# Changing a minibinder against a Flavobacterium KTSC domain-containing protein

The target is a KTSC domain-containing protein from Flavobacterium.

Target sequence: MTKYPVNAKNILKVGFDEEKEILEIEFKLNVIHHYFNVPIDEFVAFMKASDSEEFYFNYIQCHYHFDIF

Starting binder sequence: MKEEIKEKLFEKIAKHLNKVIKYGKKGDEKKEDKHEKKTLDLIKEYLEVSKGEKASFDMMLIFSMLEFLERHAKNHKKEIKELLDEVKRIPIN

Folding the sequences together gives this model.
């Protein structure tokens, strides 16, 4: 899974596994979440968002099953 | 000064949760439980210091940590539930 840096205070990197539909978000302090069943279009929208933290809050958090790694 | 205290508390919370995950993967139930308890004690302290404040990004991460613990912890289920209910009452959105 390739991870891409994000210009945000609390979100450092975002990765996506197209085959498994897993969105990985690396937050500050090595907090890593995996969100499941995330369509590629959502990942693309996330990477295009002008405010990545606002996007996470509005469209990712509480919208997908997740686990912490 | 208040923000510095909260930042240090969050750093400790994240450190101990990462240890919960580490020792859970190793099957070391004693160390896993030790760090689960510490994580919860620190979350209690964080919430007390943050009483009356708007939801922050760190509080949103704490909410996710509590959801993780609710699903995975073998002990402390009542305390986890109580803390999770407390965080849900904070206006996050």
């Amino acid at each position: 899974m390739t991870k891409y840096p994000v210009n945000a205070k609390n979100i450092l990197k975002v990765g996506f596994d197209e085959e498994k539909e897993i969105l990985e978000i690396e937050f500050k302090l090595n907090v890593i979440h995996h969100y499941f069943n995330v369509p590629i279009d959502e990942f693309v929208a996330f990477m295009k968002a002008s405010d990545s933290e606002e996007f996470y809050f509005n469209y990712i958090q509480c919208h997908y099953h997740f686990d912490i790694f | 000064m208040k923000e510095e205290i909260k930042e240090k508390l969050f750093e400790k919370i994240a450190k101990h949760l990462n240890k919960v995950i580490k020792y859970g993967k190793k099957g070391d139930e004693k160390k896993e439980d030790k760090h689960e308890k510490k994580t919860l004690d620190l979350i209690k302290e964080y919430l007390e210091v943050s009483k009356g404040e708007k939801a922050s990004f760190d509080m949103m991460l704490i909410f996710s940590m509590l959801e993780f613990l609710e699903r995975h912890a073998k002990n402390h289920k009542k305390e986890i539930k109580e803390l999770l209910d407390e965080v849900k009452r904070i206006p996050i959105n």

Every gain, loss and neutral effect described here, like every structure, is computed rather than measured.

## F10M/F57R/R71Y

How does the binder fare with F10M/F57R/R71Y, spread over helices 1 and 3?

This mutant is far inferior by the score, so the starting design remains the parent sequence, on which further changes are made. In the parent, binder F10 rests on target K28 and L29, binder F57 nestles among target N10, I11, F27, E53 and Y56, and binder R71 has a salt bridge to target D67 and a hydrogen bond to the target F66 backbone. The mutant cannot be placed reliably, and no single change can be blamed.

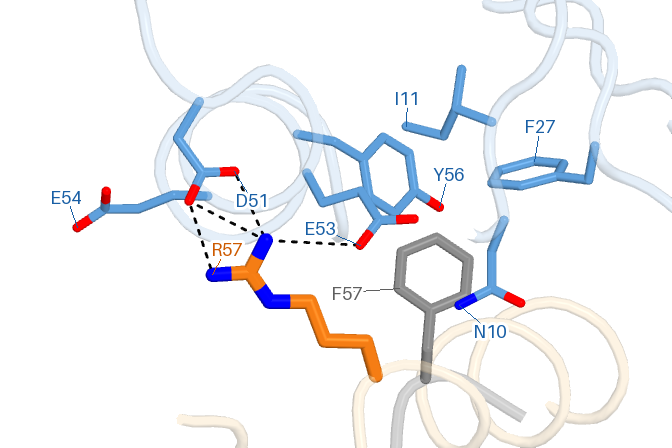
Binder F57R, with the old side chain gray, the new one orange, and target residues including I11, F27, E53 and Y56 blue. The close-ups each come from a single predicted structure, whose polar contacts are dashed; the description keeps to bonds found in a majority of the models.

## S64M/F68E/N93L

What comes of S64M/F68E/N93L, in helix 3 and at the binder's tail?

By the score, it is far inferior to the parent sequence. Binder S64 originally touches target F66, binder F68 lies against target D67 and I68, and binder N93 has no lasting contact. No dependable complex emerges for the mutant. Glutamate beside the acidic target D67 could be repelled, though that change is not tested alone.

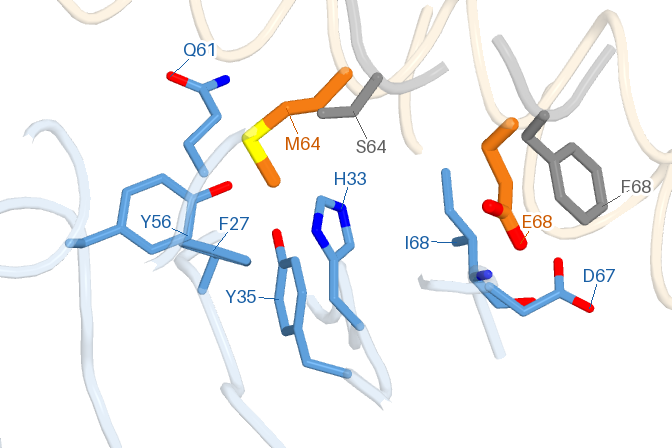
Binder S64M/F68E, overlaid on the parent's pose near target Y56, Q61, D67 and I68.

## F10Q/F57H/M60V

Where does F10Q/F57H/M60V, which shrinks side chains in helices 1 and 3, leave the binder?

It leaves it far inferior by the score. Polar residues replace the phenylalanines facing target L29 and the patch around target F27, while valine replaces a methionine lying on target F57 and Q61. Reduced hydrophobic burial is a plausible cause, but the mutant's placement is too uncertain to show new contacts.

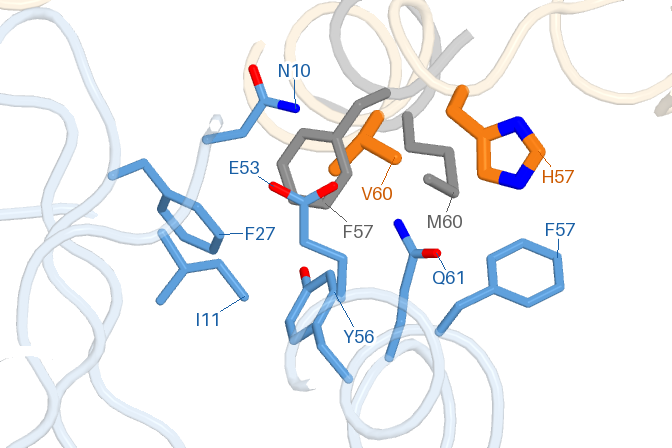
Binder F57H/M60V, overlaid on the parent's pose near target F27, Y56, F57 and Q61.

## I21E

What does I21E, in helix 1, do on its own?

The mutant is far inferior by the score. Binder I21 sits against target I68 and F69, and with glutamate there the binder has no well-defined position on the target. These nonpolar neighbors offer a carboxylate little in exchange for the water it would shed, which may explain the loss.

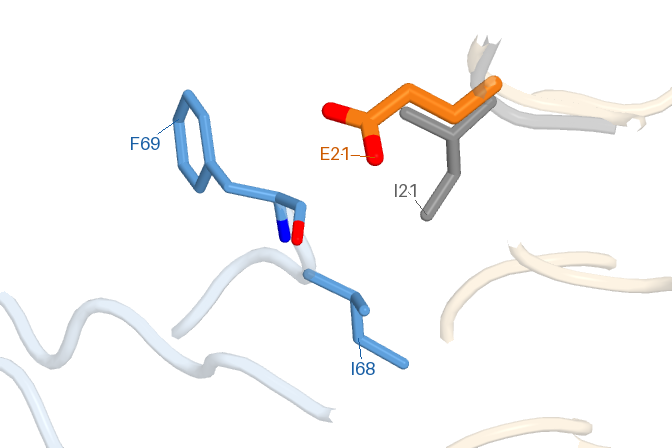
Binder I21E, overlaid on the parent's pose beside target I68 and F69.

## M60I

How does M60I, which puts a branched side chain in helix 3, compare?

It is about level by the score and is not kept. Like methionine, isoleucine touches target F57 and makes a backbone hydrogen bond to target Q61. Its packing against Q61 is lost, but binder S64 gains a hydrogen bond to that residue, so the differences may roughly cancel.

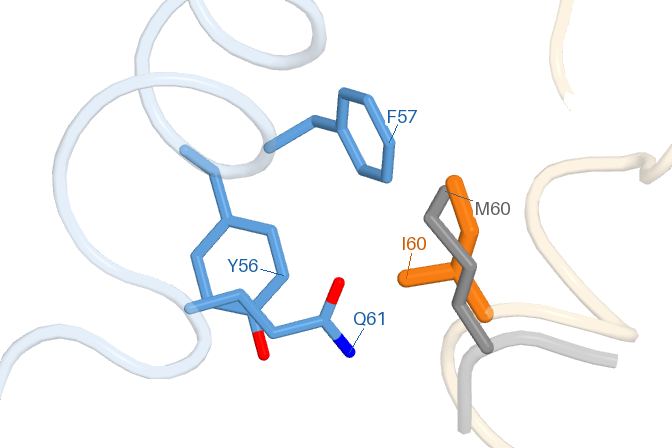
Binder M60I beside target Y56, F57 and Q61.

## S64W

What happens with S64W, midway along helix 3?

The result is far inferior by the score. The small binder S64 fits against target F66, whereas the tryptophan mutant yields no trustworthy arrangement of the two proteins. A bulky, rigid indole probably needs more room than this part of the interface provides.

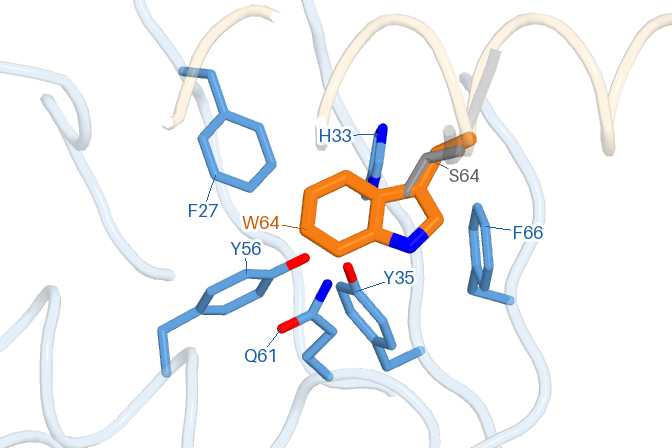
Binder S64W among target residues including H33, Y35, Q61 and F66.

## N18H/L61N/S64T

What is the effect of N18H/L61N/S64T, across helices 1 and 3?

By the score, this mutant is far inferior. In the parent sequence, binder N18 only grazes target L29 and N30, binder L61 meets target F27, and binder S64 meets target F66. The mutant's contacts cannot be assigned with confidence. Asparagine seems a poor substitute for leucine against an aromatic ring, although the threonine may also matter.

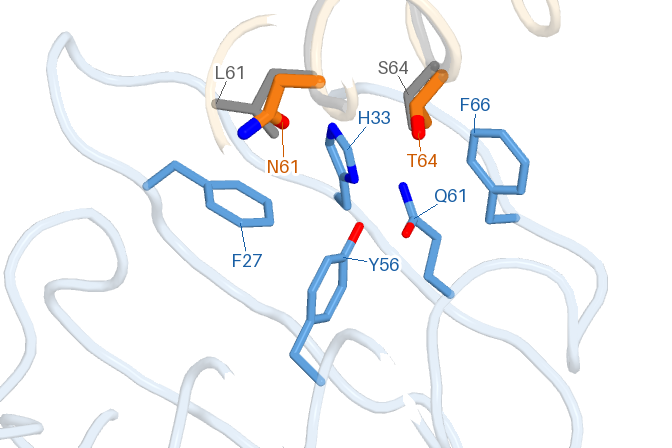
Binder L61N/S64T near target F27, H33, Y56, Q61 and F66.

## N18H

And what of N18H alone?

It is superior by the score and becomes the parent sequence. Where asparagine only brushed the target, binder H18 rests on target N30 and hydrogen bonds to its backbone. The larger, still polar ring appears to close a gap beside helix 1. Elsewhere, binder S64 gains a hydrogen bond to target Q61, and binder R71 settles against target F66. The preceding loss therefore probably involves L61N, S64T or both.

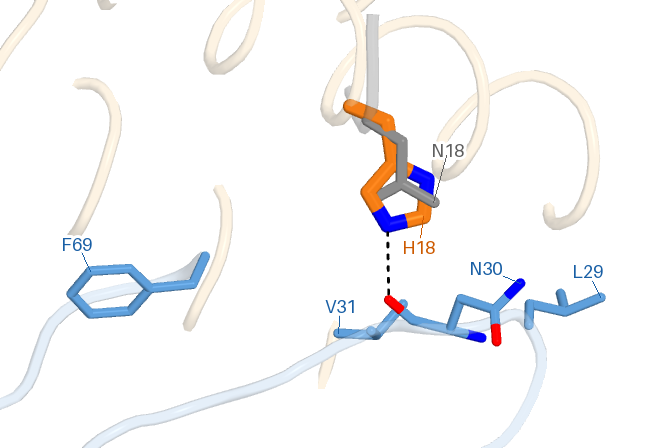
Binder N18H near target L29, N30, V31 and F69.

## A14S/F57Y/I92V

How does the new parent respond to A14S/F57Y/I92V, in helix 1, helix 3 and the tail?

The mutant is far inferior by the score. Beforehand, binder A14 touches target L29, binder F57 occupies the patch around target I11 and F27, and binder I92 touches target F57. Afterward, no reliable placement is found. Tyrosine's extra hydroxyl may fit that patch badly, but its effect cannot be separated from the other changes.

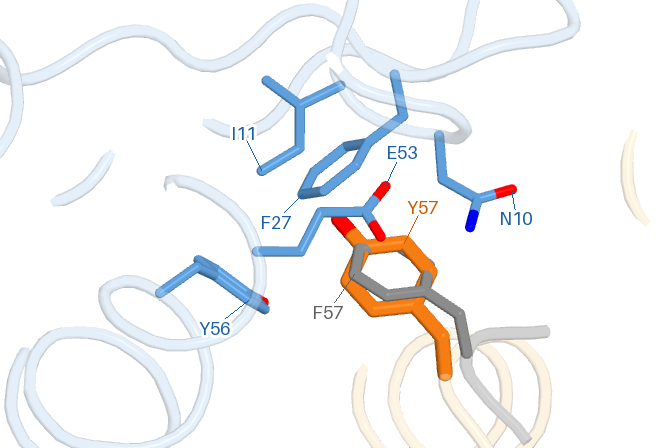
Binder F57Y among target N10, I11, F27, E53 and Y56.

## K6L/A14V/K25R

What follows from K6L/A14V/K25R, all in helix 1?

This mutant is superior by the score, and all three changes carry forward. Binder V14 keeps alanine's contact with target L29 and also reaches target V31. Binder position 6 has no stable contact before or after, and binder R25, like the lysine, only skims target F69. Fuller hydrophobic packing by valine is the most visible explanation, though no mutant isolates it.

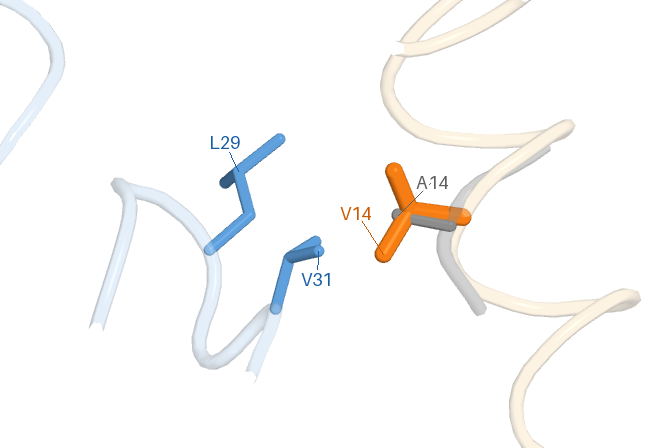
Binder A14V beside target L29 and V31.

## V14S/S64M/E67L

How does V14S/S64M/E67L, making helix 1 more polar and helix 3 less so, turn out?

By the score, it is inferior to the parent sequence. Binder S14 hardly reaches target L29 and V31. Binder M64 spreads over target H33, Y35, Q61 and F66 but gives up serine's hydrogen bond to Q61. Binder L67 touches target F66 as glutamate did, while binder R71 loses its packing with target H65 and F66. The added nonpolar contact apparently does not repay these losses.

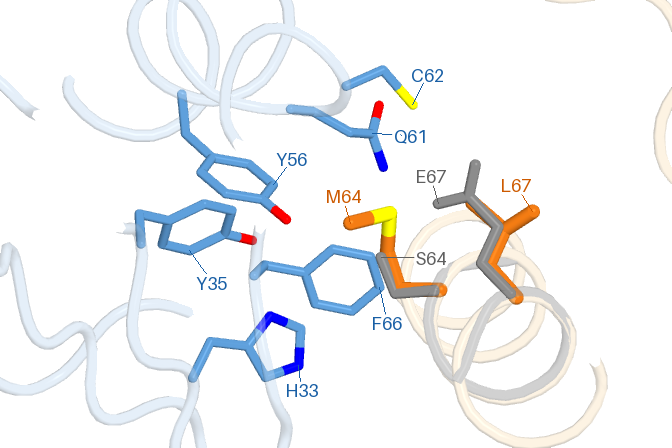
Binder S64M/E67L near target residues including H33, Y35, Q61 and F66.

## E36D/M60I/E86I

What does E36D/M60I/E86I, in helices 2, 3 and 4, bring?

It is superior by the score and takes over as the parent sequence. Binder I60 retains methionine's contact with target F57 and the backbone hydrogen bond to target Q61, and adds packing against target Y56. Binder positions 36 and 86 make no consistent target contact in either form. Because M60I alone was neutral earlier, the gain may depend on the changes adopted since, or on indirect effects of E36D and E86I.

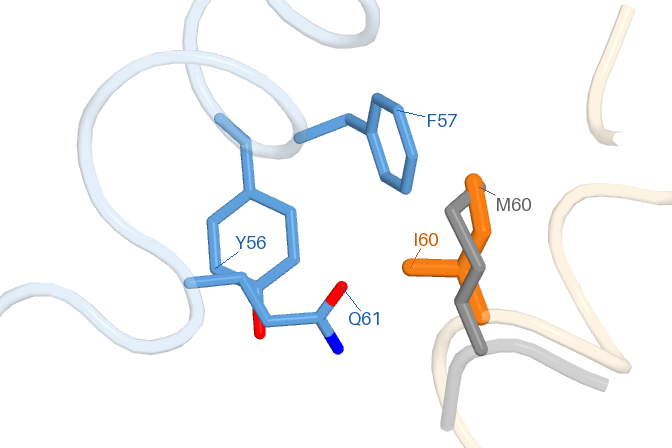
Binder M60I with target Y56, F57 and Q61.

## F57R

How does the binder's F57R, in helix 3, behave as a lone change?

It proves far inferior by the score. The parent's phenyl ring contacts target N10, I11, F27, E53 and Y56, while the arginine mutant has no convincing docked position. Although target E53 offers an opposite charge, the patch seems to favor a nonpolar ring. This change alone is enough for a large loss.

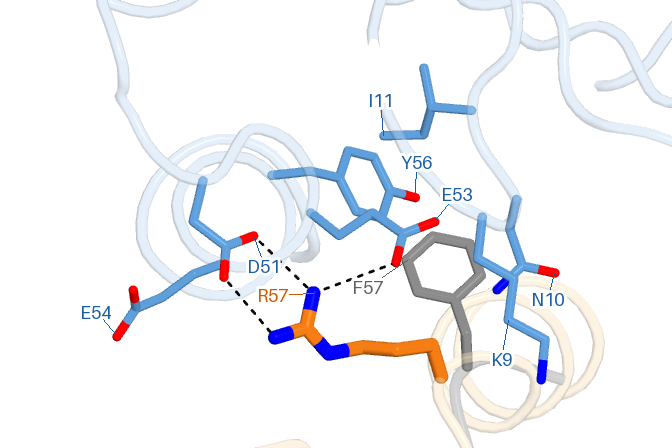
Binder F57R near target residues including N10, I11, E53 and Y56.

## F10Q/F57M/R71K

Where does F10Q/F57M/R71K, in helices 1 and 3, stand?

The mutant is far inferior to the parent sequence by the score. Its new contacts are unresolved. Methionine stays hydrophobic but lacks the ring that met target F27 and Y56, lysine stays positive but may not hold both target D67 and the F66 backbone, and glutamine offers target L29 less nonpolar surface. Any of these could contribute.

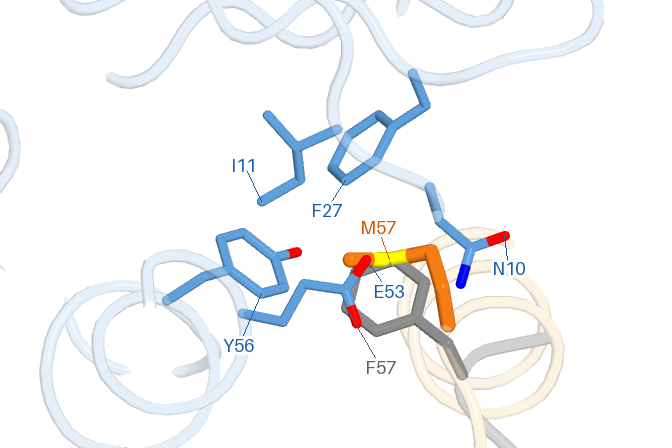
Binder F57M among target N10, I11, F27, E53 and Y56.

## F10I/R25H/I60M

What happens when F10I/R25H/I60M alters helix 1 and restores the methionine in helix 3?

The result is inferior by the score. Binder I10 keeps contact with target L29 but not K28. Binder R25, which in this parent lies against target F69, gives way to a histidine with no persistent contact. Binder M60 still meets target F57 and Q61 but loses Y56. Thinner packing at all three sites plausibly adds up.

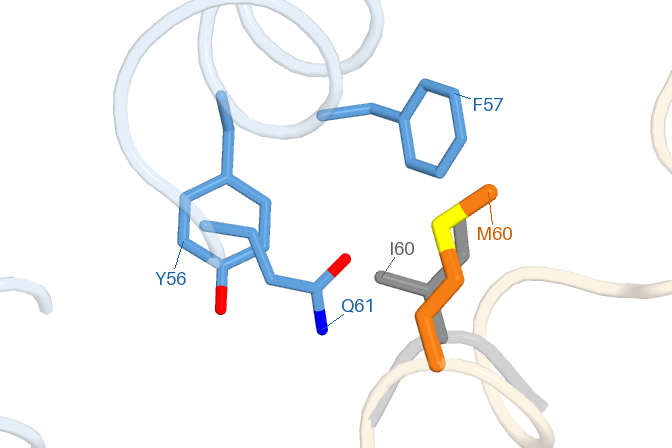
Binder I60M beside target Y56, F57 and Q61.

## D58Y/I60S/R71V

How does D58Y/I60S/R71V, entirely within helix 3, compare?

By the score, it is far inferior. Binder Y58 trades the salt bridge with target K28 for a hydrogen bond and packing against K28 and L29. Binder S60 adds a hydrogen bond to target Q61 but loses target Y56, and binder V71 keeps none of arginine's links to target F66 and D67. Binder F10 also loses target K28, and binder V14 loses target L29. The new contacts seem a poor exchange for the salt bridges and packing.

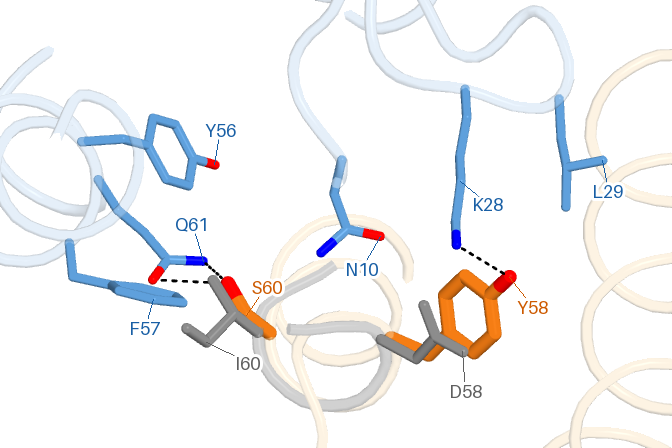
Binder D58Y/I60S near target residues including K28, L29, Y56 and Q61.

## I60Y

What does I60Y, an aromatic change in helix 3, do by itself?

This mutant is inferior by the score. Tyrosine preserves the contact with target F57 and the backbone hydrogen bond to target Q61 but, despite its size, loses isoleucine's packing against target Y56. Shape appears to count for more than bulk here.

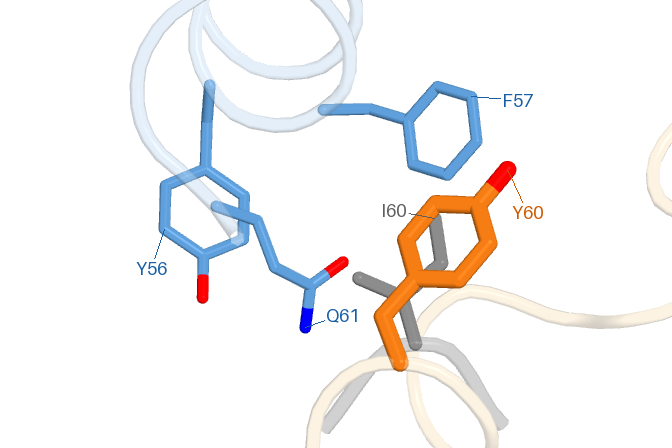
Binder I60Y beside target Y56, F57 and Q61.

## S64A/F68L/I92P

What is the outcome of S64A/F68L/I92P, in helix 3 and the tail?

It is far inferior by the score. Binder A64 still touches target F66 but cannot make the hydrogen bonds that serine now forms with target Y56 and Q61. Binder L68 keeps target D67 and I68 and adds F66, while binder P92 scarcely reaches target F57. Binder I21 also stops packing against target F69, as does binder R71 against target F66. Together, these modest changes may unsettle the wider interface.

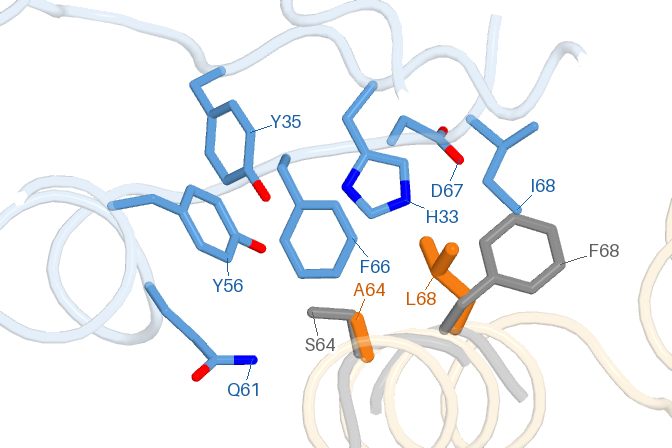
Binder S64A/F68L near target residues including Y56, Q61, F66 and I68.

## L61W/F68H/R71L

How does the binder fare with L61W/F68H/R71L, along helix 3?

The mutant is far inferior by the score, and the parent sequence stands. The replaced residues contact target F27 and the target strand from F66 to I68, and the mutant cannot be positioned with any certainty. Crowding by tryptophan, histidine's polarity and the loss of arginine's salt bridge are all possible causes.

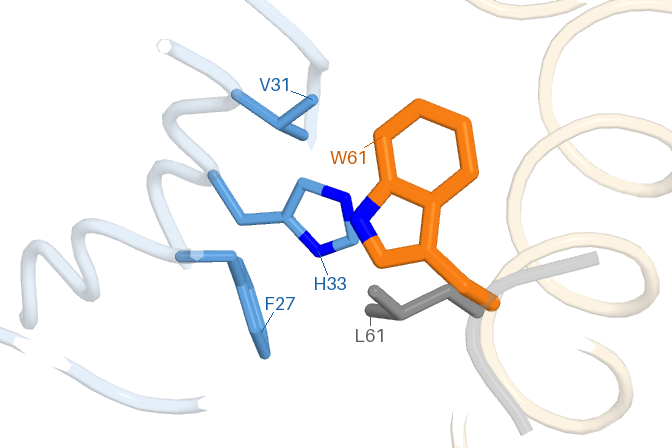
Binder L61W near target F27, V31 and H33.

## The design with K6L/A14V/N18H/K25R/E36D/M60I/E86I

The best design overall combines N18H, K6L/A14V/K25R and E36D/M60I/E86I. It is far superior to the start by the score, and its interface is predicted with confidence.

Final binder sequence: MKEEILEKLFEKIVKHLHKVIKYGRKGDEKKEDKHDKKTLDLIKEYLEVSKGEKASFDMILIFSMLEFLERHAKNHKKEIKELLDIVKRIPIN

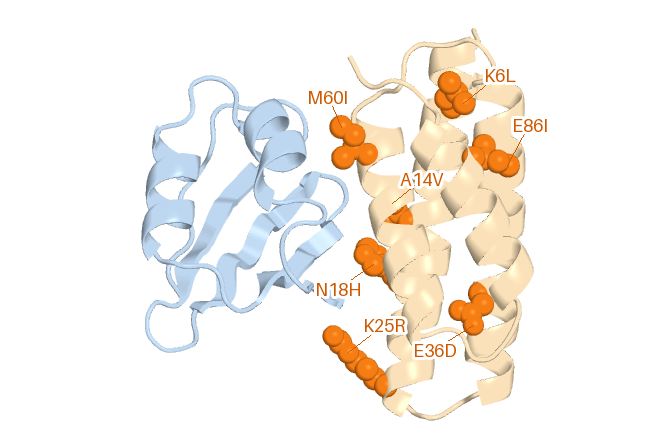
The whole final complex, with the target pale blue, the binder pale orange and side chains that differ from the start as orange spheres.

On helix 3, the predictions favor phenylalanine at binder position 57, against target I11, F27 and Y56, and a small hydrogen-bonding serine at 64, facing target Y56 and Q61. In the later designs they favor a branched hydrophobic residue at 60, against target Y56 and F57. They also favor keeping binder L61 and F68 for packing, and the salt bridges from binder D58 and R71 to target K28 and D67, although these positions are changed only in combination.

On helix 1, they favor histidine at binder position 18, reaching the target N30 backbone, and a hydrophobic residue at 21, against target I68 and F69. Combined changes also point to nonpolar binder F10 and V14 around target L29.

The changes most clearly disfavored are arginine at binder position 57, glutamate at 21, tryptophan at 64 and, less severely, tyrosine at 60. In these predictions, the target prefers closely fitting nonpolar side chains with its polar contacts preserved, and does poorly with charge on its hydrophobic patches or bulk that does not match their shape.